# Editing a minibinder against a Bradyrhizobium tetratricopeptide repeat protein

The target was a tetratricopeptide repeat protein from Bradyrhizobium.

Target sequence: METRLGLEHYNRGSYGLSQRYLKDAVEKSPKDLTAWIGLAASYDRLRCFDLADQAYAQAIQLGGETVQILNDQGYSYMLRGNLSAARRKFEKAYSLDPGNPVIANNLKLLNGSRRFIERPPNNQP

Starting binder: MMSKKKKIKVADLLEKKGYMEPKKAREMKEELKAGTLSDNELEVVDGILRRIADEYDEEISDD

Co-folded model of the target and the binder:
């Protein structure tokens, strides 16, 4: 119940409530992989990135580095402005699930955002 | 996340302090003013500005 309510709040953008429900869920059920992933995502939206990393680590311990977790970690790094780390995560996710439209869209977002911080080669591609 | 207006002010500040390349800051400010960025792109821009500010120990806040 708490996991479902937390995810519903996450989908509505109520990230504080999402975090509260999902934290309660993992405290009651520490092996609830879905709750750990949702908790990590909630922490990302709250910009509590150290806590997000801890929640991702728990999810990985329970279920491994899945495509979903890698993609979510990539988005977490984008929210931090760390486009290099984001790319590494998205590319690993894409290698495991080529053609996945969610990952492809995130790569498009990342590639478009490079114009603001990265120094591309000085040639015009 | 910062408002578009706040993002423009922060980008301008970082440029004037030399923390952000003038061409990058101008492009970002132009797109923010034009409203051509998606909600997801606005979140990434917010993260970029905060990371640059943090790298140079500039404190910024939400509106």
């Amino acid at each position: 119940m708490e996991t479902r309510l937390g995810l519903e709040h996450y989908n509505r953008g109520s990230y504080g409530l999402s975090q509260r429900y999902l934290k309660d869920a993992v405290e009651k059920s520490p092996k609830d992989l879905t709750a750990w992933i949702g908790l990590a995502a909630s922490y990302d939206r709250l910009r509590c990135f150290d806590l997000a990393d801890q929640a991702y680590a728990q999810a990985i311990q329970l279920g491994g580095e899945t495509v979903q977790i890698l993609n979510d970690q990539g988005y977490s790094y984008m929210l931090r402005g760390n486009l290099s780390a984001a790319r590494r995560k998205f590319e690993k996710a894409y290698s495991l699930d080529p053609g996945n439209p969610v990952i492809a869209n995130n790569l498009k977002l990342l590639n478009g955002s490079r114009r603001f911080i990265e120094r591309p080669p000085n040639n015009q591609p | 996340m910062m408002s578009k207006k706040k993002k423009i002010k922060v980008a301008d500040l970082l440029e004037k302090k030399g923390y952000m390349e003038p061409k990058k800051a101008r492009e970002m400010k132009e797109e923010l003013k034009a409203g051509t960025l998606s909600d997801n792109e606005l979140e990434v821009v917010d993260g970029i500005l905060r990371r640059i500010a943090d790298e140079y120990d500039e404190e910024i806040s939400d509106d």

All structures and effects described here are computed predictions and may not reflect real binding.

## Helices 2 and 3 of the binder

The first variant combined E27V and E43D. Binder E27 lay against target R115 and F116, forming a salt bridge with R115; binder E43 paired with target R45, hydrogen-bonded to Y75 and touched L79. What the edits did, basically, was boost predicted binding, and this became the running best. V27 still touched R115 and F116, while binder E41 gained a salt bridge to R115. The shorter D43 kept the old contacts and also packed against Y75, perhaps fitting more snugly, though either edit could explain the gain.

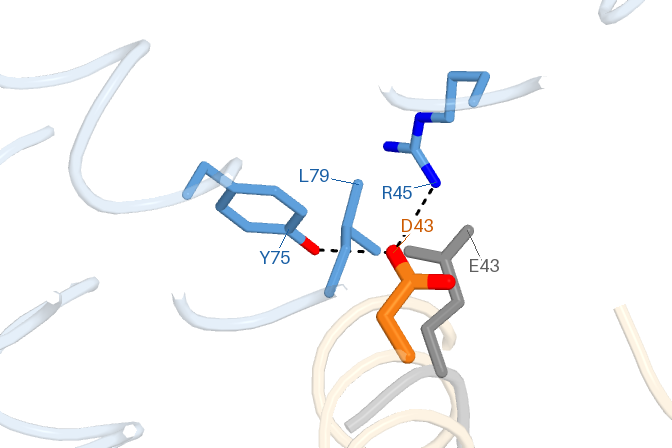
E43D beside target R45, Y75 and L79, with the old side chain gray, the new one orange and target residues blue. These views use one predicted model apiece and draw its polar contacts as dashes; some don't hold up in repeat predictions, and the text doesn't count them.

Next came E21Y and G47M. Binder loop residue E21 had no steady contact, and G47 in helix 3 grazed target M78, L79, R80 and G81. The model's output was severely impaired binding, so both edits were dropped. No reliable pose emerged, possibly because methionine needed room that glycine had left for the target.

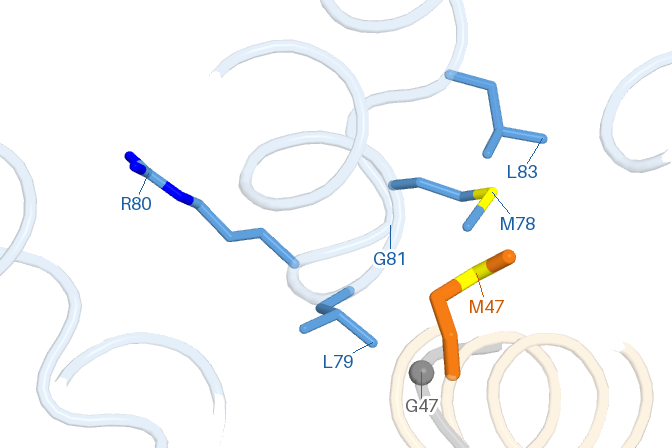
G47M near target M78, L79, R80, G81 and L83.

K24T and E31V altered helix 2, where K24 rested on target F116 and I117, and E31 covered R115 and F116 while pairing with R115's charge. Under these edits, predicted affinity fell sharply, and neither was kept. The binder could not be placed confidently. Short, branched side chains may have lacked the reach, and they also favor helices less.

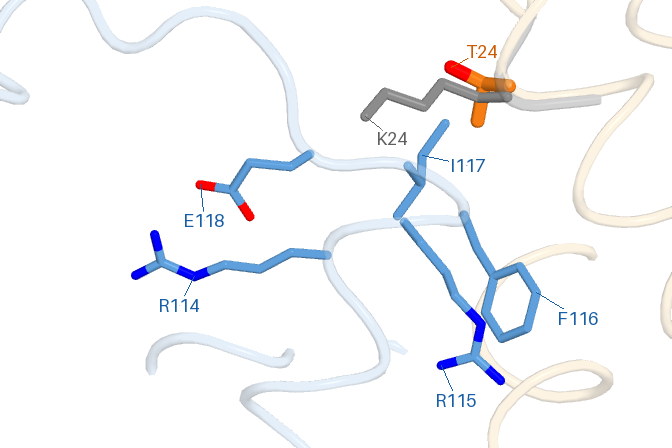
K24T overlaid on the earlier pose, near target R114 through E118.

V44A and I48F changed helix 3, where V44 touched target M78 and L109, and I48 touched L83, F116 and I117. Their basic effect was to reduce predicted binding, leaving the running best in place. The pose shifted, A44 had no steady contact, and F48 retained only I117. This hydrophobic patch seemed sensitive to side-chain size and shape.

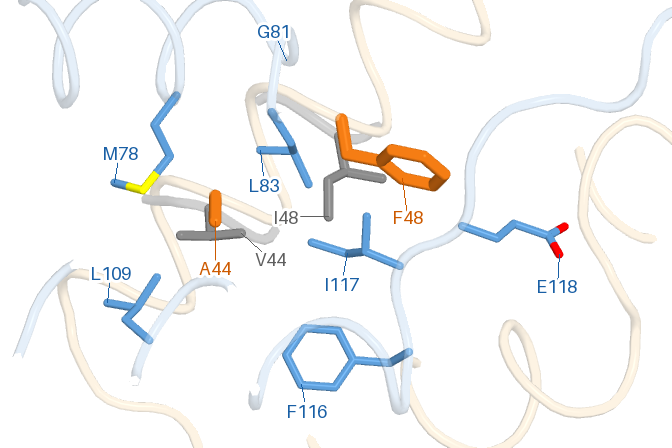
V44A and I48F among target M78, L83, L109, F116 and I117.

E21I replaced the free loop glutamate, while E31Y replaced the one lying across target R115 and F116. The model returned essentially unaltered binding, and the running best stood. I21 reached target E118, and Y31 covered R115 and F116 without a salt bridge. A large aromatic ring could apparently substitute for the charge pair.

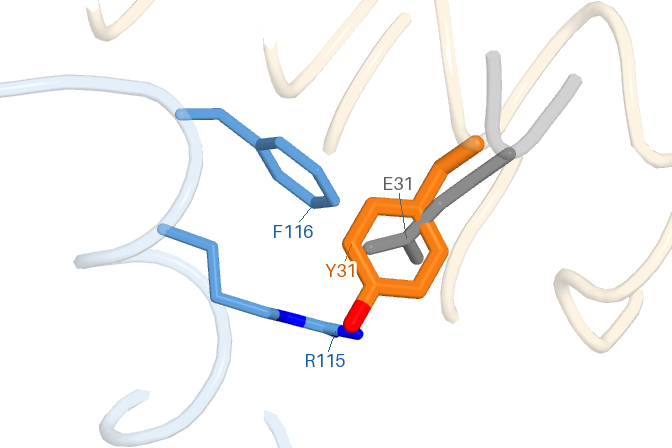
E31Y beside target R115 and F116.

## The contacts around target R47, G81 and F116

E21I was then paired with R50E. Binder E21 had no partner, whereas R50 pressed against the like-charged target R47. Predicted affinity went down steeply, and the pair was discarded. E50 formed a salt bridge with R47, but binder D43 lost hold of target Y75, and E31 stopped packing on R115. Since E21I had seemed harmless before, R50E was the likelier cause, its new bridge perhaps coming at the expense of other contacts.

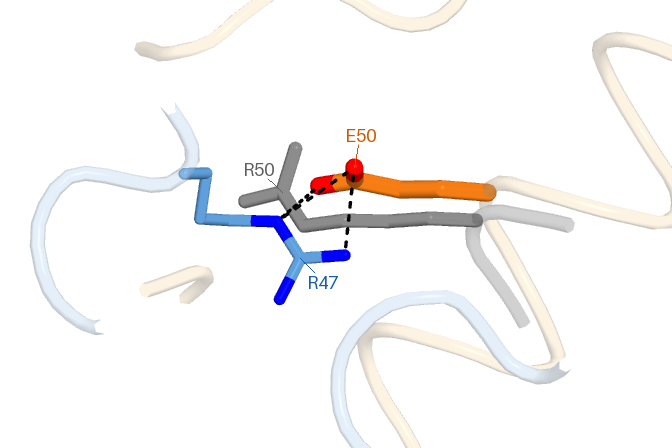
R50E beside target R47.

E31V and I48V shortened the binder's contact with target R115 and F116 and its contact with L83, F116 and I117, respectively. What they did was greatly weaken predicted binding, so they were set aside. No dependable pose was found. Both valines may have left gaps around F116.

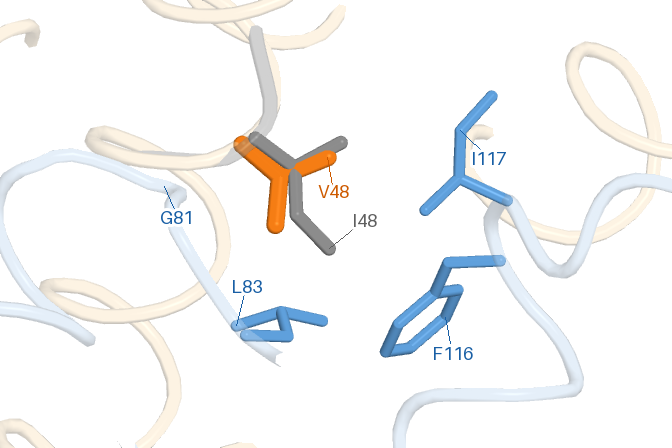
I48V overlaid on the earlier pose, near target G81, L83, F116 and I117.

E31I again replaced the partner of target R115 and F116, this time with I52T at a helix 3 position lacking steady contact. The model's output was badly impaired binding, and neither edit stayed. The placement was uncertain. Isoleucine, branched near the backbone like valine, may have fitted position 31 poorly, although I52T could have disturbed the binder's fold.

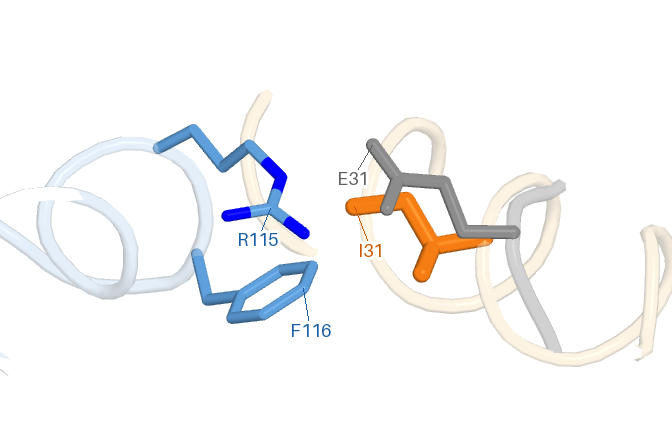
E31I overlaid on the earlier pose, beside target R115 and F116.

E31I was also tried with R51K. Besides E31's contacts with target R115 and F116, this involved R51, which hydrogen-bonded to the backbone of target G81 and touched G81 and N82. Under this pair, expected affinity dropped heavily, and the running best remained. Again no credible pose formed. Lysine lacks arginine's flat, hydrogen-bonding head, but the accompanying E31I obscured whether that mattered.

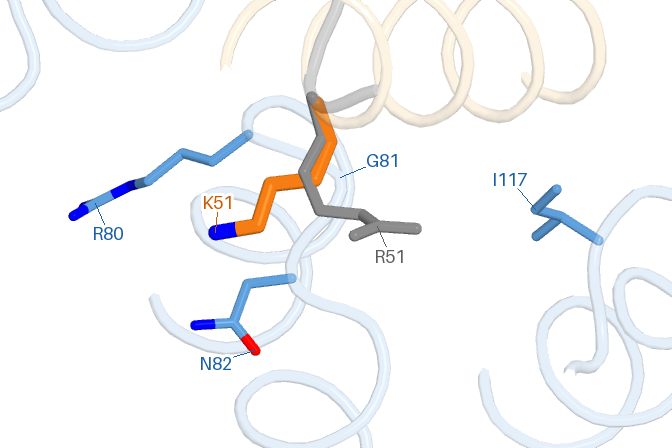
R51K overlaid on the earlier pose, near target R80, G81, N82 and I117.

E30K changed a helix 2 residue with no steady contact, and R50Y replaced the arginine facing target R47. Together they basically strengthened predicted binding, giving a new running best. K30 stayed clear of the target, while Y50 packed against R47. Tyrosine plausibly relieved repulsion and offered a ring for arginine to lie on, though E30K may have contributed.

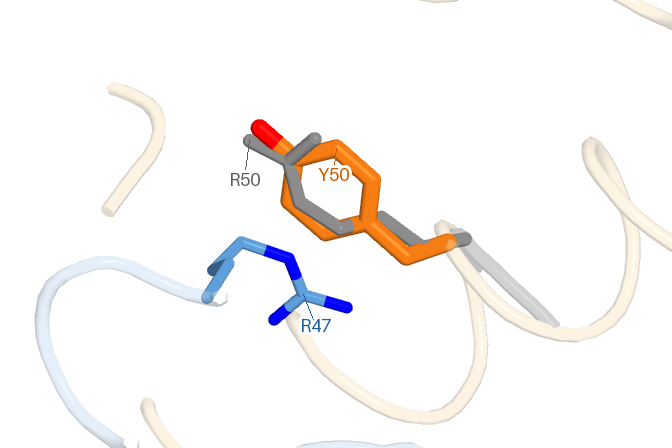
R50Y beside target R47.

## Packing and polar contacts along both helices

K24W and M28Y put aromatic rings in helix 2, where both old residues touched target F116 and K24 also touched I117. The model reported greatly impaired binding, and both were rejected. W24 reached only R115, Y28 had no steady contact, and binder V27 lost R115 and F116. The added bulk probably kept the helix from settling against F116.

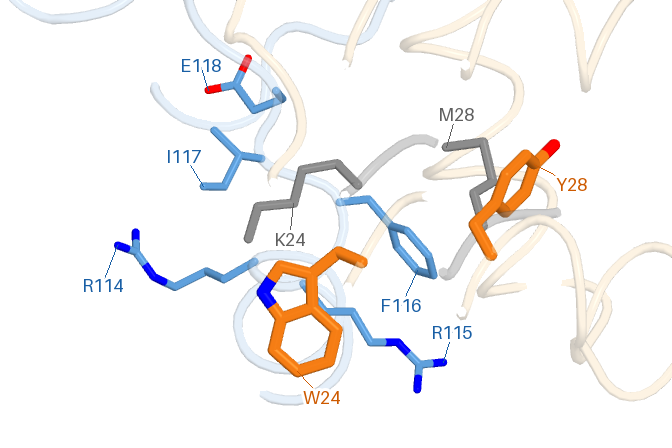
K24W and M28Y near target R114 through E118.

I48F and Y50K replaced the isoleucine on target L83, F116 and I117 and the tyrosine on R47. Predicted affinity went down, so the running best was unchanged. F48 touched I117 and E118, again missing L83 and F116, and K50 put a positive charge back beside R47. Poorer fit and repulsion may both have played a part.

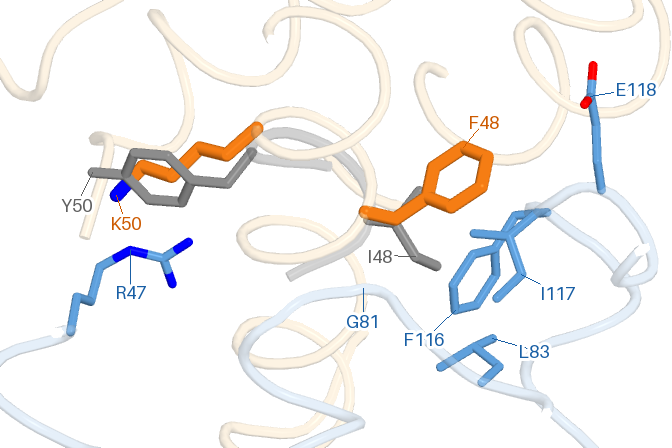
I48F and Y50K near target R47, L83, F116, I117 and E118.

N40V and V45N swapped polar and nonpolar character in helix 3. N40 had hydrogen-bonded to target Y75 and touched L109, while V45 sat against F116. What the swap did was cut predicted binding drastically, and it was abandoned. No trustworthy pose resulted. Valine could not supply the side-chain hydrogen bond, and asparagine was presumably a poor neighbor for F116.

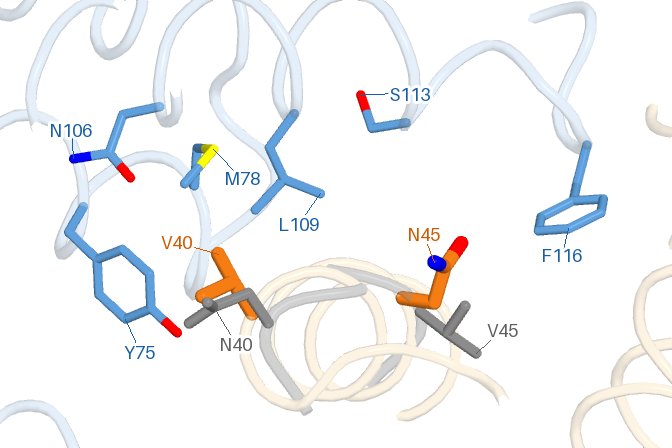
N40V and V45N near target Y75, M78, L109 and F116.

D43N and R51I each removed a charge. Binder D43 had engaged target R45, Y75 and L79, and R51 had touched G81. The computed result was far weaker binding, so neither edit was retained. The model settled on no pose. Losing the R45 salt bridge, arginine's reach toward G81, or both could have been responsible.

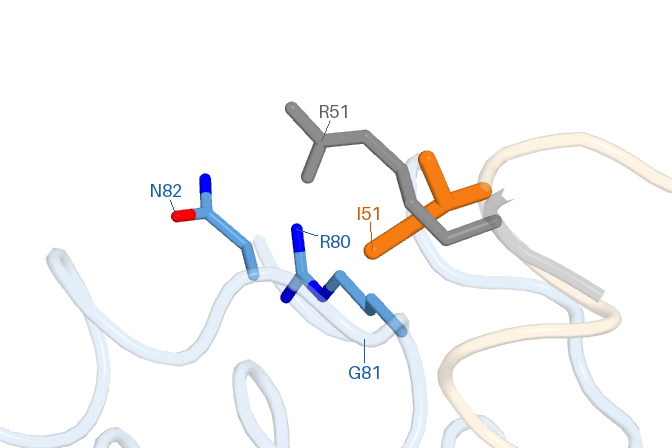
R51I overlaid on the earlier pose, near target R80, G81 and N82.

## The periphery and the binding face

L13M in binder helix 1 and I60V in a loop changed residues without steady target contacts. Under these edits, predicted affinity went up, and the variant became the running best. Neither new residue engaged the target, although binder K24 gained a hydrogen bond to the backbone of target R114. The contacts did not explain how the edits helped.

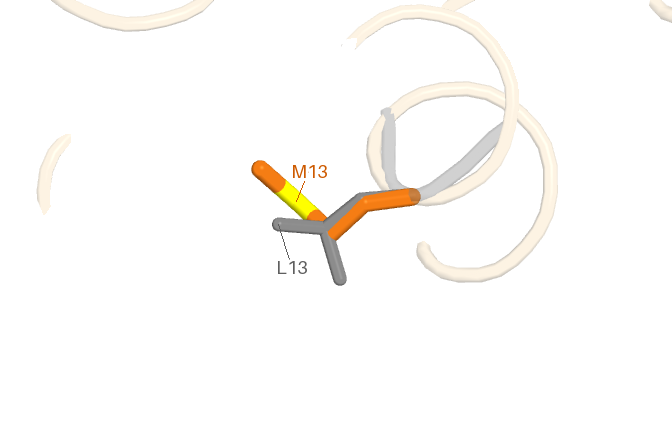
L13M, with no target residue close enough to be drawn.

K6R changed a helix 1 residue away from the target, and E21L replaced a glutamate that now just brushed target E118. Basically, they left predicted binding as it was and were not adopted. R6 made no steady contact, while L21 packed against E118. As with I21, this peripheral contact seemed to add little.

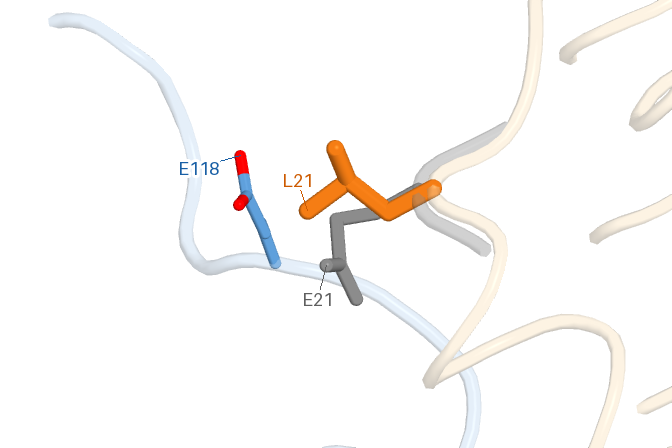
E21L beside target E118.

D43E and Y50R restored two starting residues, replacing the aspartate at target R45, Y75 and L79 and the tyrosine at R47. The model's output was impaired binding, and the running best held. E43 kept the salt bridge and hydrogen bond but no longer packed on Y75, and R50 again faced a like charge. This supported the earlier reading of both positions without separating their effects.

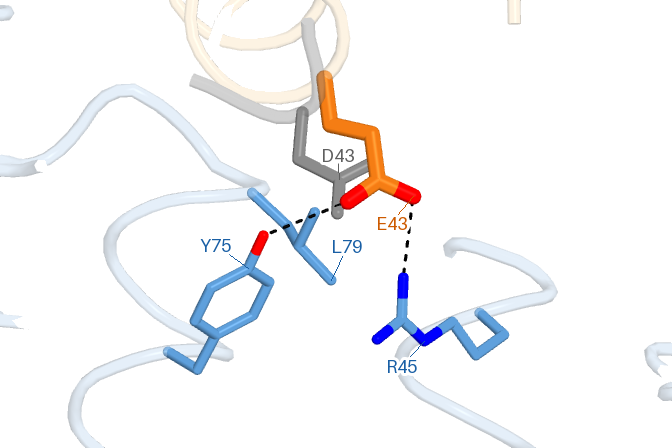
D43E beside target R45, Y75 and L79.

K24T and Y50Q replaced the lysine on target R114, F116 and I117 and the tyrosine on R47. Expected affinity declined, and both edits were left behind. T24 touched F116 and E118 but lost R114 and I117, while Q50 touched and hydrogen-bonded to R47. Binder V27 also lost F116, and I48 lost L83. The new contacts apparently did not repay those losses.

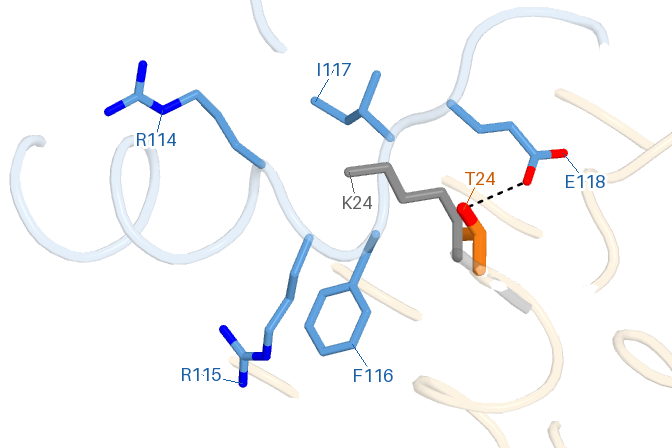
K24T near target R114 through E118.

E31S and E41Y removed the glutamates paired with target R115; E31 had also covered F116, and E41 had touched L109. What this did was reduce predicted binding severely, so the running best stayed. S31 only skimmed R115 and F116, and Y41 touched L109 and G112. Leaving R115 without those acidic partners, and F116 less covered, probably accounted for the loss.

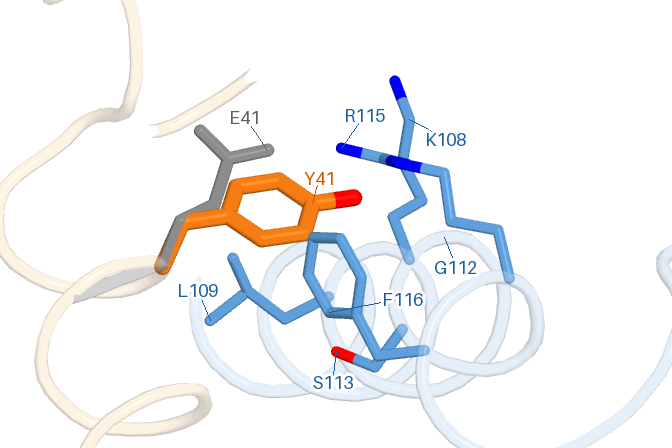
E41Y near target L109, G112, R115 and F116.

## What the predictions favor

The overall best design carried L13M, E27V, E30K, E43D, R50Y and I60V. It had a confidently modelled interface and was predicted to bind far better than the start.

Final binder: MMSKKKKIKVADMLEKKGYMEPKKARVMKKELKAGTLSDNELDVVDGILYRIADEYDEEVSDD

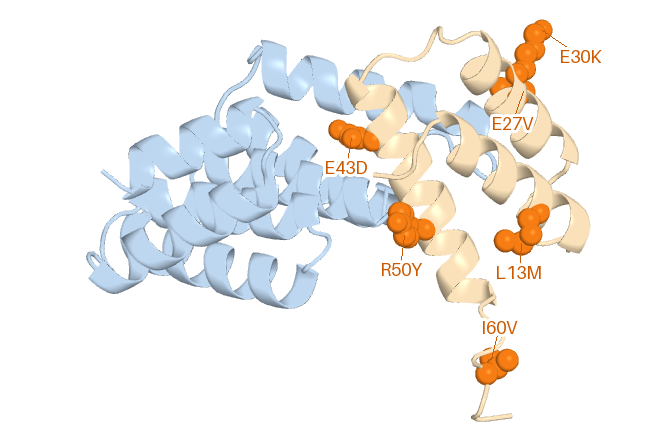
The final complex, with the target pale blue, the binder pale orange and side chains that differ from the start as orange spheres.

Because edits came in pairs, preferences at single positions remain inferences. The predictions favor surrounding target F116 with binder K24, V27, M28, E31 and V45, with E31 and E41 balancing R115. Position 31 appears to need reach: glutamate or tyrosine served, whereas variants with valine, isoleucine or serine fared much worse. Position 24 favors long, flexible lysine over threonine or tryptophan.

On helix 3, the predictions favor aliphatic V44 against target M78 and L109, I48 against L83, and a space-saving glycine at 47. Around these sit N40 bonding to target Y75, the short acid D43 engaging R45 and Y75, aromatic Y50 against R47, and R51 reaching the backbone of G81.

They disfavor aromatic bulk at binder positions 24, 28 and 48, shrinking 44 or 48, a polar residue at 45, and either charge at 50. An added salt bridge or hydrogen bond was not enough to improve predicted binding when established contacts were lost along with it.